Designing a minibinder against a Cyclobacteriaceae transcription elongation factor

The target is a transcription elongation factor from Cyclobacteriaceae, or possibly one domain of it. Its binding site combines a helical face rich in glutamines with a neighbouring patch of strands and loops, where hydrophobic side chains lie between positively charged ones.

Target sequence: MNTPSQETKAAILAKSQQILKDQIADIQKQLSDLQESSEVEEKSSAGDKYETHQEMLNQNRTLLQKQLSSSKMMLNQINAVPVKPMQIVDEGALIKVPMGWIWVSTPMGKVSFDGIDYQLVSKDSPLITSLWGLKEGESGEFRGNKITIEKIL

Starting binder, 90 residues: SLLEALRGRLAAYIDSMFSPDADGRELTEEDFIVLFLEAAYDASGDKDDAVENLVAFWLRQNGVRNPIEVDAAAKELKRRLKEAAERRAQ

Computed backbone of the complex, before any changes:
Amino acid sequence: MNTPSQETKAAILAKSQQILKDQIADIQKQLSDLQESSEVEEKSSAGDKYETHQEMLNQNRTLLQKQLSSSKMMLNQINAVPVKPMQIVDEGALIKVPMGWIWVSTPMGKVSFDGIDYQLVSKDSPLITSLWGLKEGESGEFRGNKITIEKIL
Amino acid sequence: SLLEALRGRLAAYIDSMFSPDADGRELTEEDFIVLFLEAAYDASGDKDDAVENLVAFWLRQNGVRNPIEVDAAAKELKRRLKEAAERRAQ
């Protein structure tokens, strides 16, 4: 447990995928509930009140669909991240730097596993760009700070 | 607060990377917002839509499920990022 491994990398991926799948399912449930409400919504007392309520339902549906599409895209992005041993800072690398563990993947932020915090950072970030291609023991510079690659998995 | 929770998700990324030349002052909520949004922007690769989508994802992870509230909050935080970036460029 004291040192992350390739099994840890797979576990972080699985946890991240589940987080996104749970959010997708929640949004899909909200859409289903919204559709049920719309179908049960009969013409009520006033047409203006009915039309205003339908506009709110349509706005909610549109935003839920946008948020669903976004979450699905995030899931697709992380599904495409390689899960294999790495010897350089590259997409899929799990690297140890002075500030902690960074998984070069997608910009989901902090994901905790087995008592350790991992920062999920996009390969397109300025930080990762500054470290791109470095090997263990090599150093890059980010915003005036020297960053040494202590470990790559 | 929600902003403190969002900061916590990127705190190690921000605090370790920027070795701030702070005089030991306590950070205000506005300071945390700026640091969080810069880290999110940097982490996403400077794409406005990516930042908005990421903030929406985090809002939902923190229990904000109303789609109108999520959308409004994500856009507001993105607006604050733009304002902070403009102030730093001045």

At the start, the binder's helices 3 and 4 lie against the helical face, around target Q23, Q30 and Q67, while helix 1 reaches target V121, L127 and F142. Every structure and every effect on binding described here comes from computation, not experiment. Each mutant is made from the running best and compared with it, and replacements are always in the binder.

1. Problem: F36 in helix 2 has no steady contact, and Q61 in helix 3 hydrogen-bonds to target Q23. What do F36W and Q61R together do to target engagement? Solution: Engagement is predicted to be stronger, and this becomes the running best. W36 rests on target P107, while R61 meets target I19 and hydrogen-bonds to the backbone of M108 and K110. The whole binder also shifts, bringing its F32 onto target V121, so neither replacement can take the credit alone.

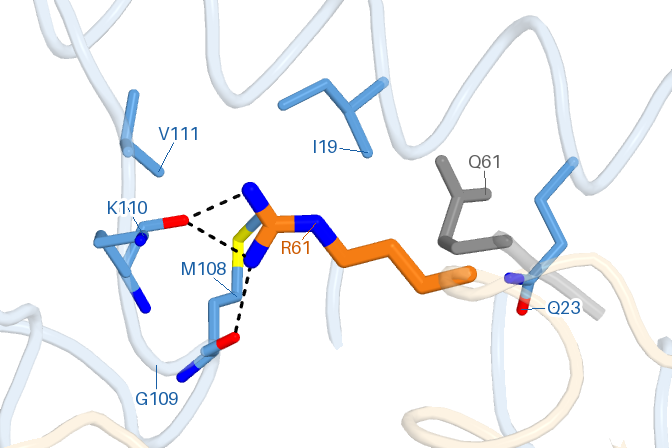
Q61R near target I19, Q23, M108 and K110, with the old side chain gray, the new one orange and target residues blue. The close-ups each come from a single predicted structure, whose polar contacts are dashed; only those that persist from model to model count as bonds in the text.

2. Problem: P67 in helix 4 sits against target N60 and L64, and its backbone hydrogen-bonds to target Q67. Is P67R better, worse or the same for binding? Solution: Far worse, by prediction, so proline stays. Arginine still touches N60 and L64, but the backbone bond goes, and nearby binder residues lose contacts with target Q30 and L63. A long, charged side chain may fit poorly beside these leucines and unsettle its neighbours.

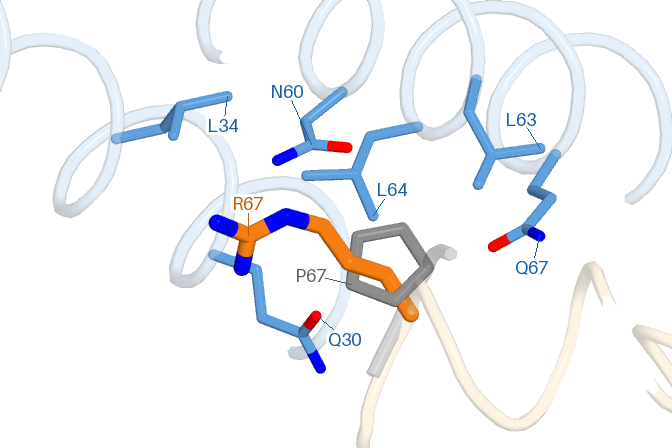
P67R beside target Q30, N60, L63, L64 and Q67.

3. Problem: W36 in helix 2 leans on target P107. Would you keep W36E or drop it? Solution: Keep it; predicted binding improves. Glutamate retains the P107 contact and hydrogen-bonds to both the side chain and backbone of target S122, while binder L35 and A39 settle onto target P126 and D124. This loop seems to reward a hydrogen-bond acceptor, which the tryptophan side chain lacks.

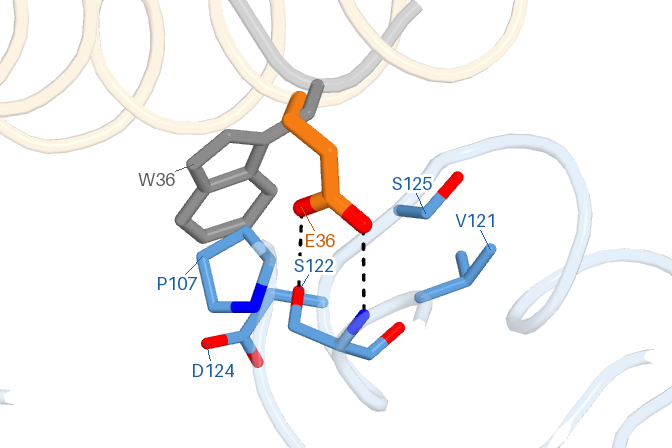
W36E beside target P107, V121, S122 and D124.

4. Problem: E29 in helix 2 lies against target K110 and forms a salt bridge with it. How would you characterise the effect of E29D? Solution: Neutral; computed binding is about the same, and the running best stands. Aspartate keeps the salt bridge and adds a hydrogen bond to target Q119. Either acid apparently serves the lysine, and the extra bond brings no clear gain.

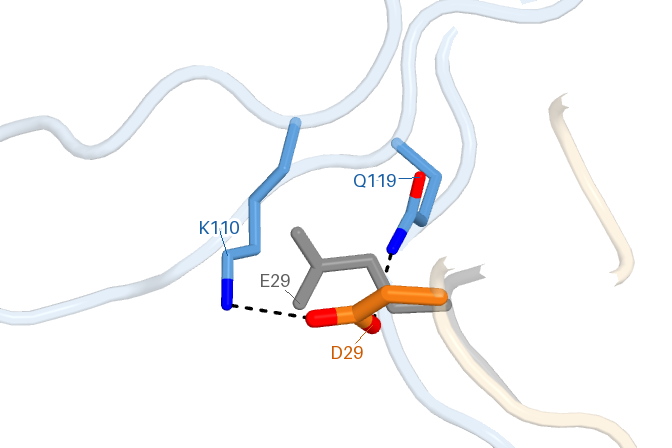
E29D with target K110 and Q119.

5. Problem: In helix 3, F57 contacts target L20, Q23, M74 and M108. R60 forms a salt bridge with target D26, touches I27 and hydrogen-bonds to Q30 and Q67. Would F57L with R60K bind more weakly or more strongly? Solution: Probably neither; the prediction is roughly equal, and the pair is set aside. Leucine keeps only target M74, and lysine only I27 and Q67. Gains elsewhere, including a salt bridge from binder E52 to target K66, may offset the losses.

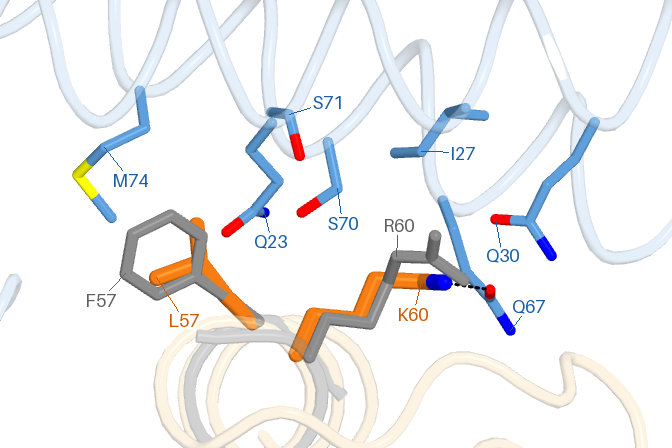
F57L and R60K among target Q23, I27, Q30, Q67 and M74.

6. Problem: Loop residue R65 pairs with target D26 and touches Q30, while V70 in helix 4 rests on target Q67. What follows for engagement from R65N with V70Q? Solution: No real change is predicted, so neither is kept. N65 retains a backbone hydrogen bond to target Q30, and Q70 hydrogen-bonds to target Q67. Target D26 loses its salt bridges to binder positions 60 and 65, perhaps balanced by new contacts along helix 3.

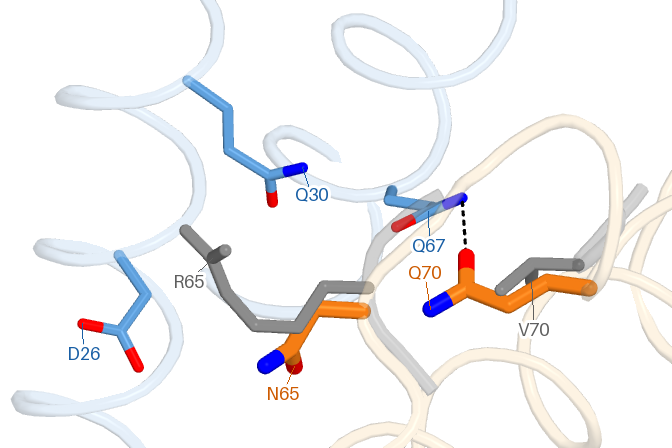
R65N and V70Q with target D26, Q30 and Q67.

7. Problem: The binder's loop residue D23 only grazes target R143. Is D23R better, worse or the same as the running best? Solution: The same, as modelled, and aspartate stays. The new arginine lies against target G144. Since reversing the charge matters so little, this side chain probably contributes little to the interface.

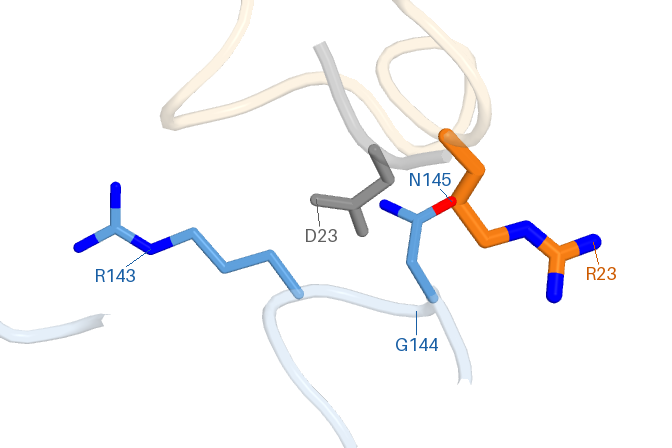
D23R next to target R143, G144 and N145.

8. Problem: Loop residue A22 has no lasting contact, E29 pairs with target K110, and V70 touches target Q67. Would you keep or drop a mutant combining A22R, E29D and V70I? Solution: Keep it; computed binding improves, and all three carry forward. R22 finds no steady partner, D29 again adds a hydrogen bond to target Q119, and I70 only brushes Q67. Binder K75 also no longer sits near the like charge of target K66, which may help. E29D alone is neutral in mutant 4, and the contacts do not single out a cause.

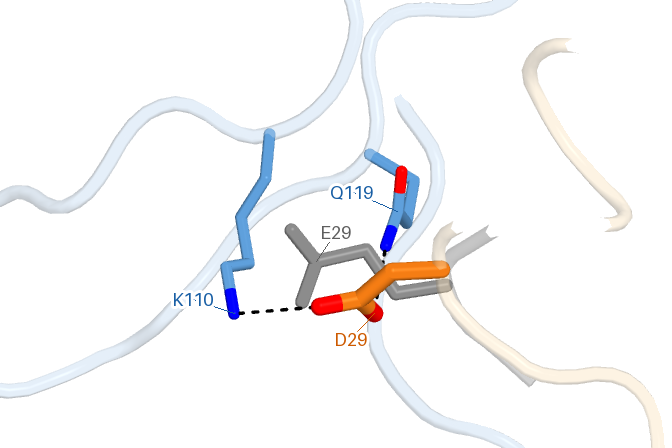
E29D, one of the three replacements, with target K110 and Q119.

9. Problem: Loop residue L27 nestles among target M99, L127 and F142. How would you characterise L27R? Solution: Unfavourable; predicted binding suffers, so leucine stays. Arginine only skims target M99, F142 and N145, and binder G24 and R25 lose their backbone hydrogen bonds to target R143 and N145. The likely reason is that this hydrophobic patch accepts a charge poorly, leaving the loop without its anchor.

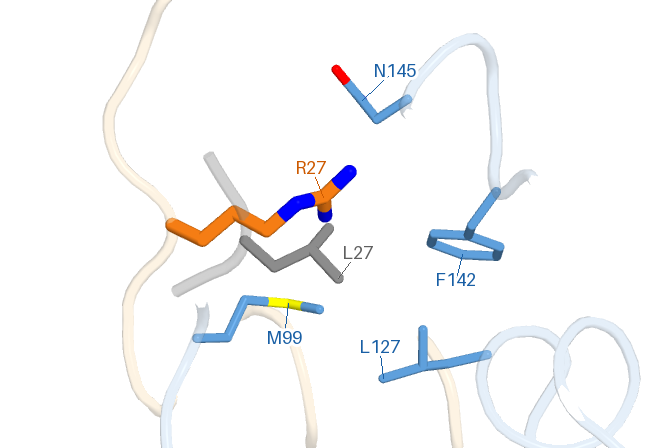
L27R among target M99, L127, F142 and N145.

10. Problem: The backbone of loop residue R25 hydrogen-bonds to target N145, and L54 in helix 3 touches target P107. Would R25L with L54W bind more weakly or more strongly? Solution: More weakly, the prediction says, and both are dropped. L25 contacts target N145 and I147, and W54 spans target M74 and P107. However, the loop loses its backbone bonds to target R143 and N145, and binder L27 leaves target L127 and F142. Those losses may outweigh the new packing, though either replacement could be responsible.

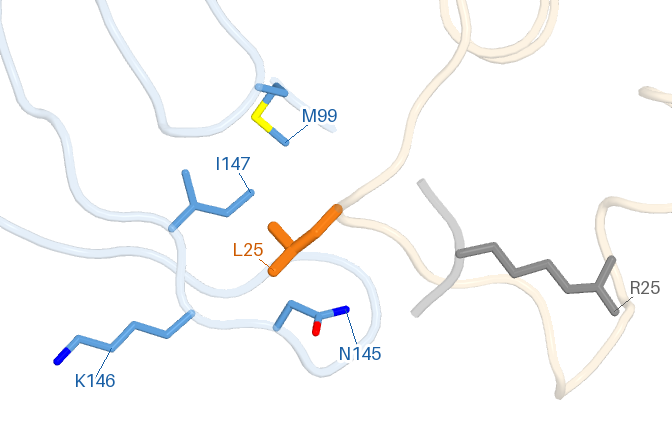
R25L near target M99, N145 and I147, with the old binder laid onto the new pose.

11. Problem: I68 in helix 4 lies against target Q59 and N60. What does I68F do to engagement? Solution: Little or no change is expected, and isoleucine stays. Phenylalanine keeps both contacts and also reaches target L63. This largely polar surface seems to offer little reward for a larger hydrophobic group.

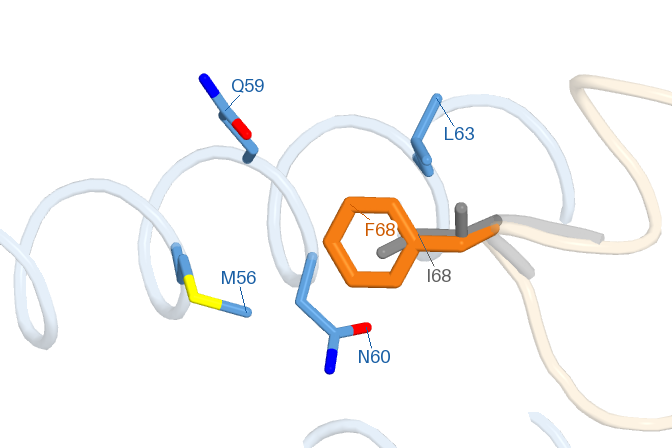
I68F beside target M56, Q59, N60 and L63.

12. Problem: R60 lies across target Q23 and I27 and bonds with D26, Q30 and Q67, while I68 touches target Q59 and N60. Is R60Y with I68V better, worse or the same? Solution: About the same in predicted binding, so the running best stands. Tyrosine keeps the packing and hydrogen-bonds to target D26 and Q30, while valine makes only glancing contacts. A large side chain with a polar tip can apparently stand in for arginine without its charge.

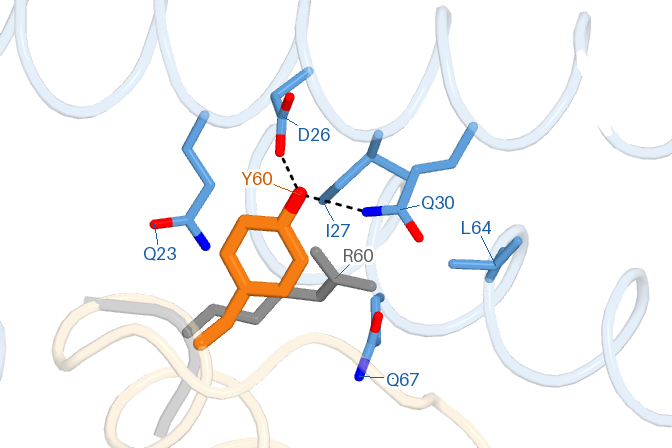
R60Y among target Q23, D26, I27, Q30 and Q67.

13. Problem: A56 in helix 3 touches target Q67. Would you keep A56Q or drop it? Solution: Either way; modelled binding hardly shifts, and alanine stays. Glutamine adds hydrogen bonds to target S71 and the backbone of Q67. These may only repay the cost of taking a flexible, polar side chain out of water.

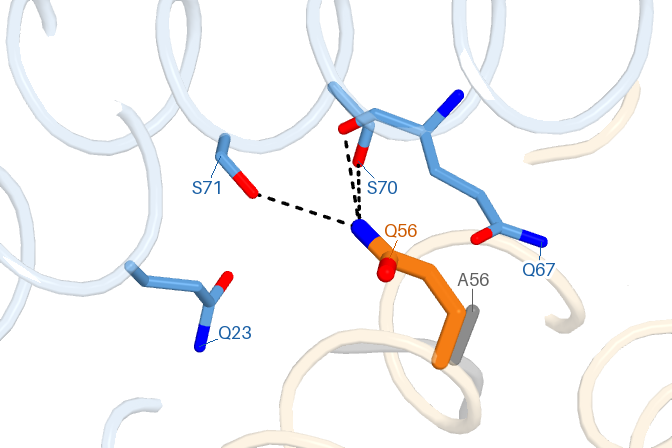
A56Q with target Q23, Q67, S70 and S71.

14. Problem: R60 engages target Q23, D26, I27, Q30 and Q67, and P67 rests on target N60 and L64. How would you characterise R60A with P67L? Solution: Strongly unfavourable; predicted binding falls sharply, and the pair is dropped. A60 touches only target Q67, L67 moves to target Q59 and L63, and the binder loop around G24 loses several of its contacts. Removing arginine's polar network is a plausible cause, but P67L may share the blame.

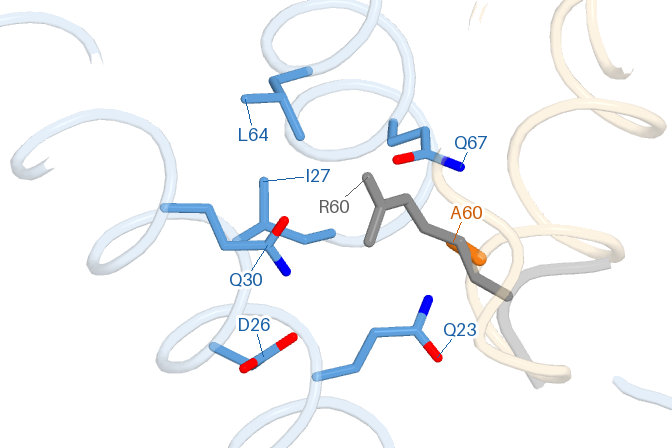
R60A among target Q23, D26, I27, Q30 and Q67.

15. Problem: P67 in helix 4 contacts target N60 and L64. Would P67M bind more weakly or more strongly? Solution: Probably neither; the two are computed to be roughly equal, and proline stays. Methionine keeps both contacts, adds target L63 and makes a backbone hydrogen bond to target Q67. A long side chain can therefore fit, which suggests that arginine's trouble in mutant 2 lies in its bulky, charged tip.

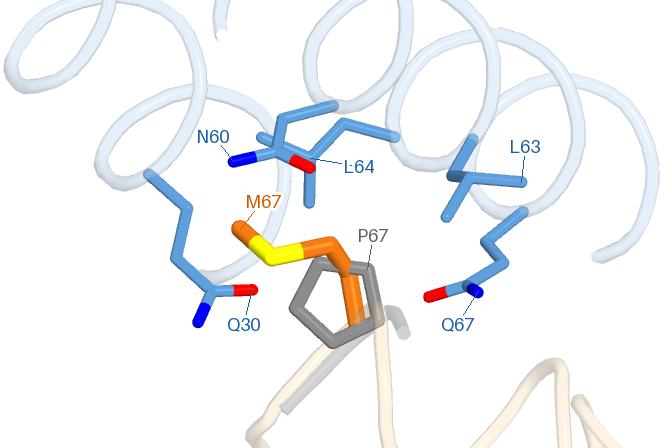
P67M beside target N60, L63, L64 and Q67.

16. Problem: F32 in helix 2 sits on target I102, Q119, V121 and L127. Loop residue D49 pairs with target K66, and R60 holds its network around target D26 and Q30. What do F32W, D49G and R60T do to engagement? Solution: It is predicted to be much weaker, so none is kept. Tryptophan has the same partners as phenylalanine, but glycine loses K66 and threonine reaches only target Q23. The binder loop around G24 also loses contacts. A short residue at position 60 is again a suspect, although the three effects cannot be separated.

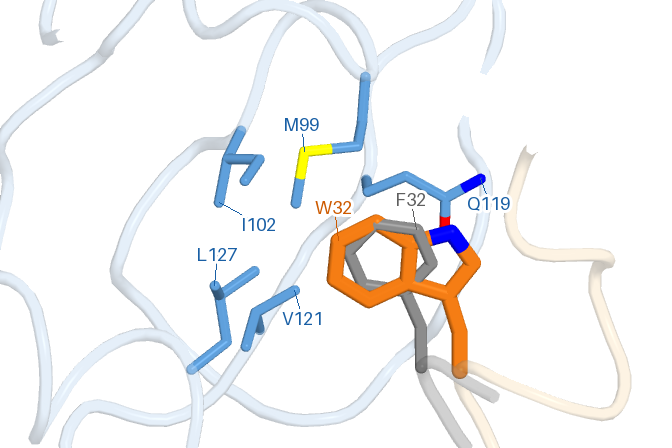
F32W against target M99, I102, Q119, V121 and L127.

17. Problem: L35 in helix 2 lies on target P126 and F142. Is L35I better, worse or the same? Solution: The same, by prediction, and leucine stays. Isoleucine touches both residues too, so this patch seems to accept either shape of a similarly sized hydrophobic side chain.

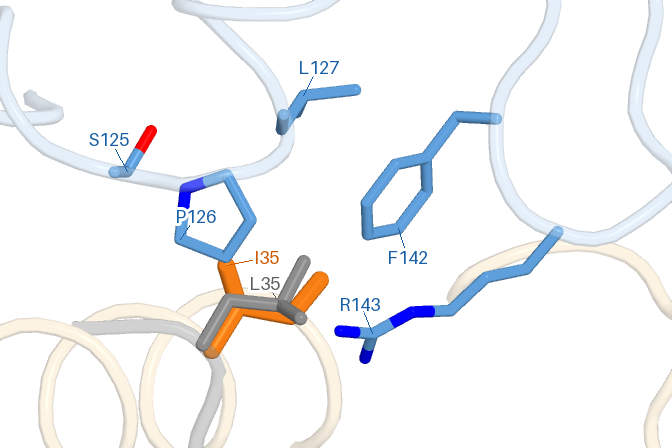
L35I beside target P126, L127, F142 and R143.

The overall best is mutant 8, which carries A22R, E29D, F36E, Q61R and V70I relative to the start. It is predicted to bind far better than the starting design, and its interface is modelled with confidence.

Final binder: SLLEALRGRLAAYIDSMFSPDRDGRELTDEDFIVLELEAAYDASGDKDDAVENLVAFWLRRNGVRNPIEIDAAAKELKRRLKEAAERRAQ

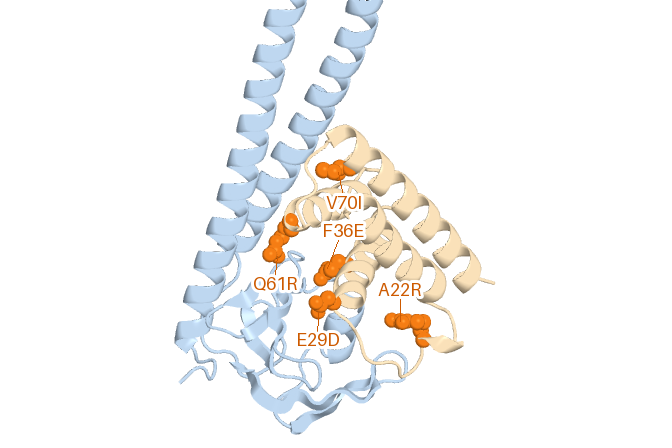
The final complex, with the target pale blue, the binder pale orange and the side chains that differ from the start as orange spheres.

What does this target want from a binder? On its strands and loops, the predictions favour hydrophobic packing bordered by polar contacts. Binder L27, F32 and L35 cover the patch around target L127 and F142, while the backbone of binder G24 and R25 bonds to target R143 and N145. Position 36 does better with glutamate, which bonds to target S122, than with tryptophan, and either acid at position 29 pairs with target K110. Arginine at 61 reaches the target backbone, though it is only tested together with another replacement.

On the helical face, the predictions favour a long side chain with a polar tip at binder position 60, where arginine, lysine and tyrosine all appear in comparable designs. Position 67 accepts nonpolar proline or methionine. They argue against arginine at 27 or 67 and, less certainly because other replacements come along, against a short residue at 60 or changes that loosen the binder's loop from 24 to 27. Extra bulk at 68 or extra hydrogen bonds at 56 bring no clear predicted gain.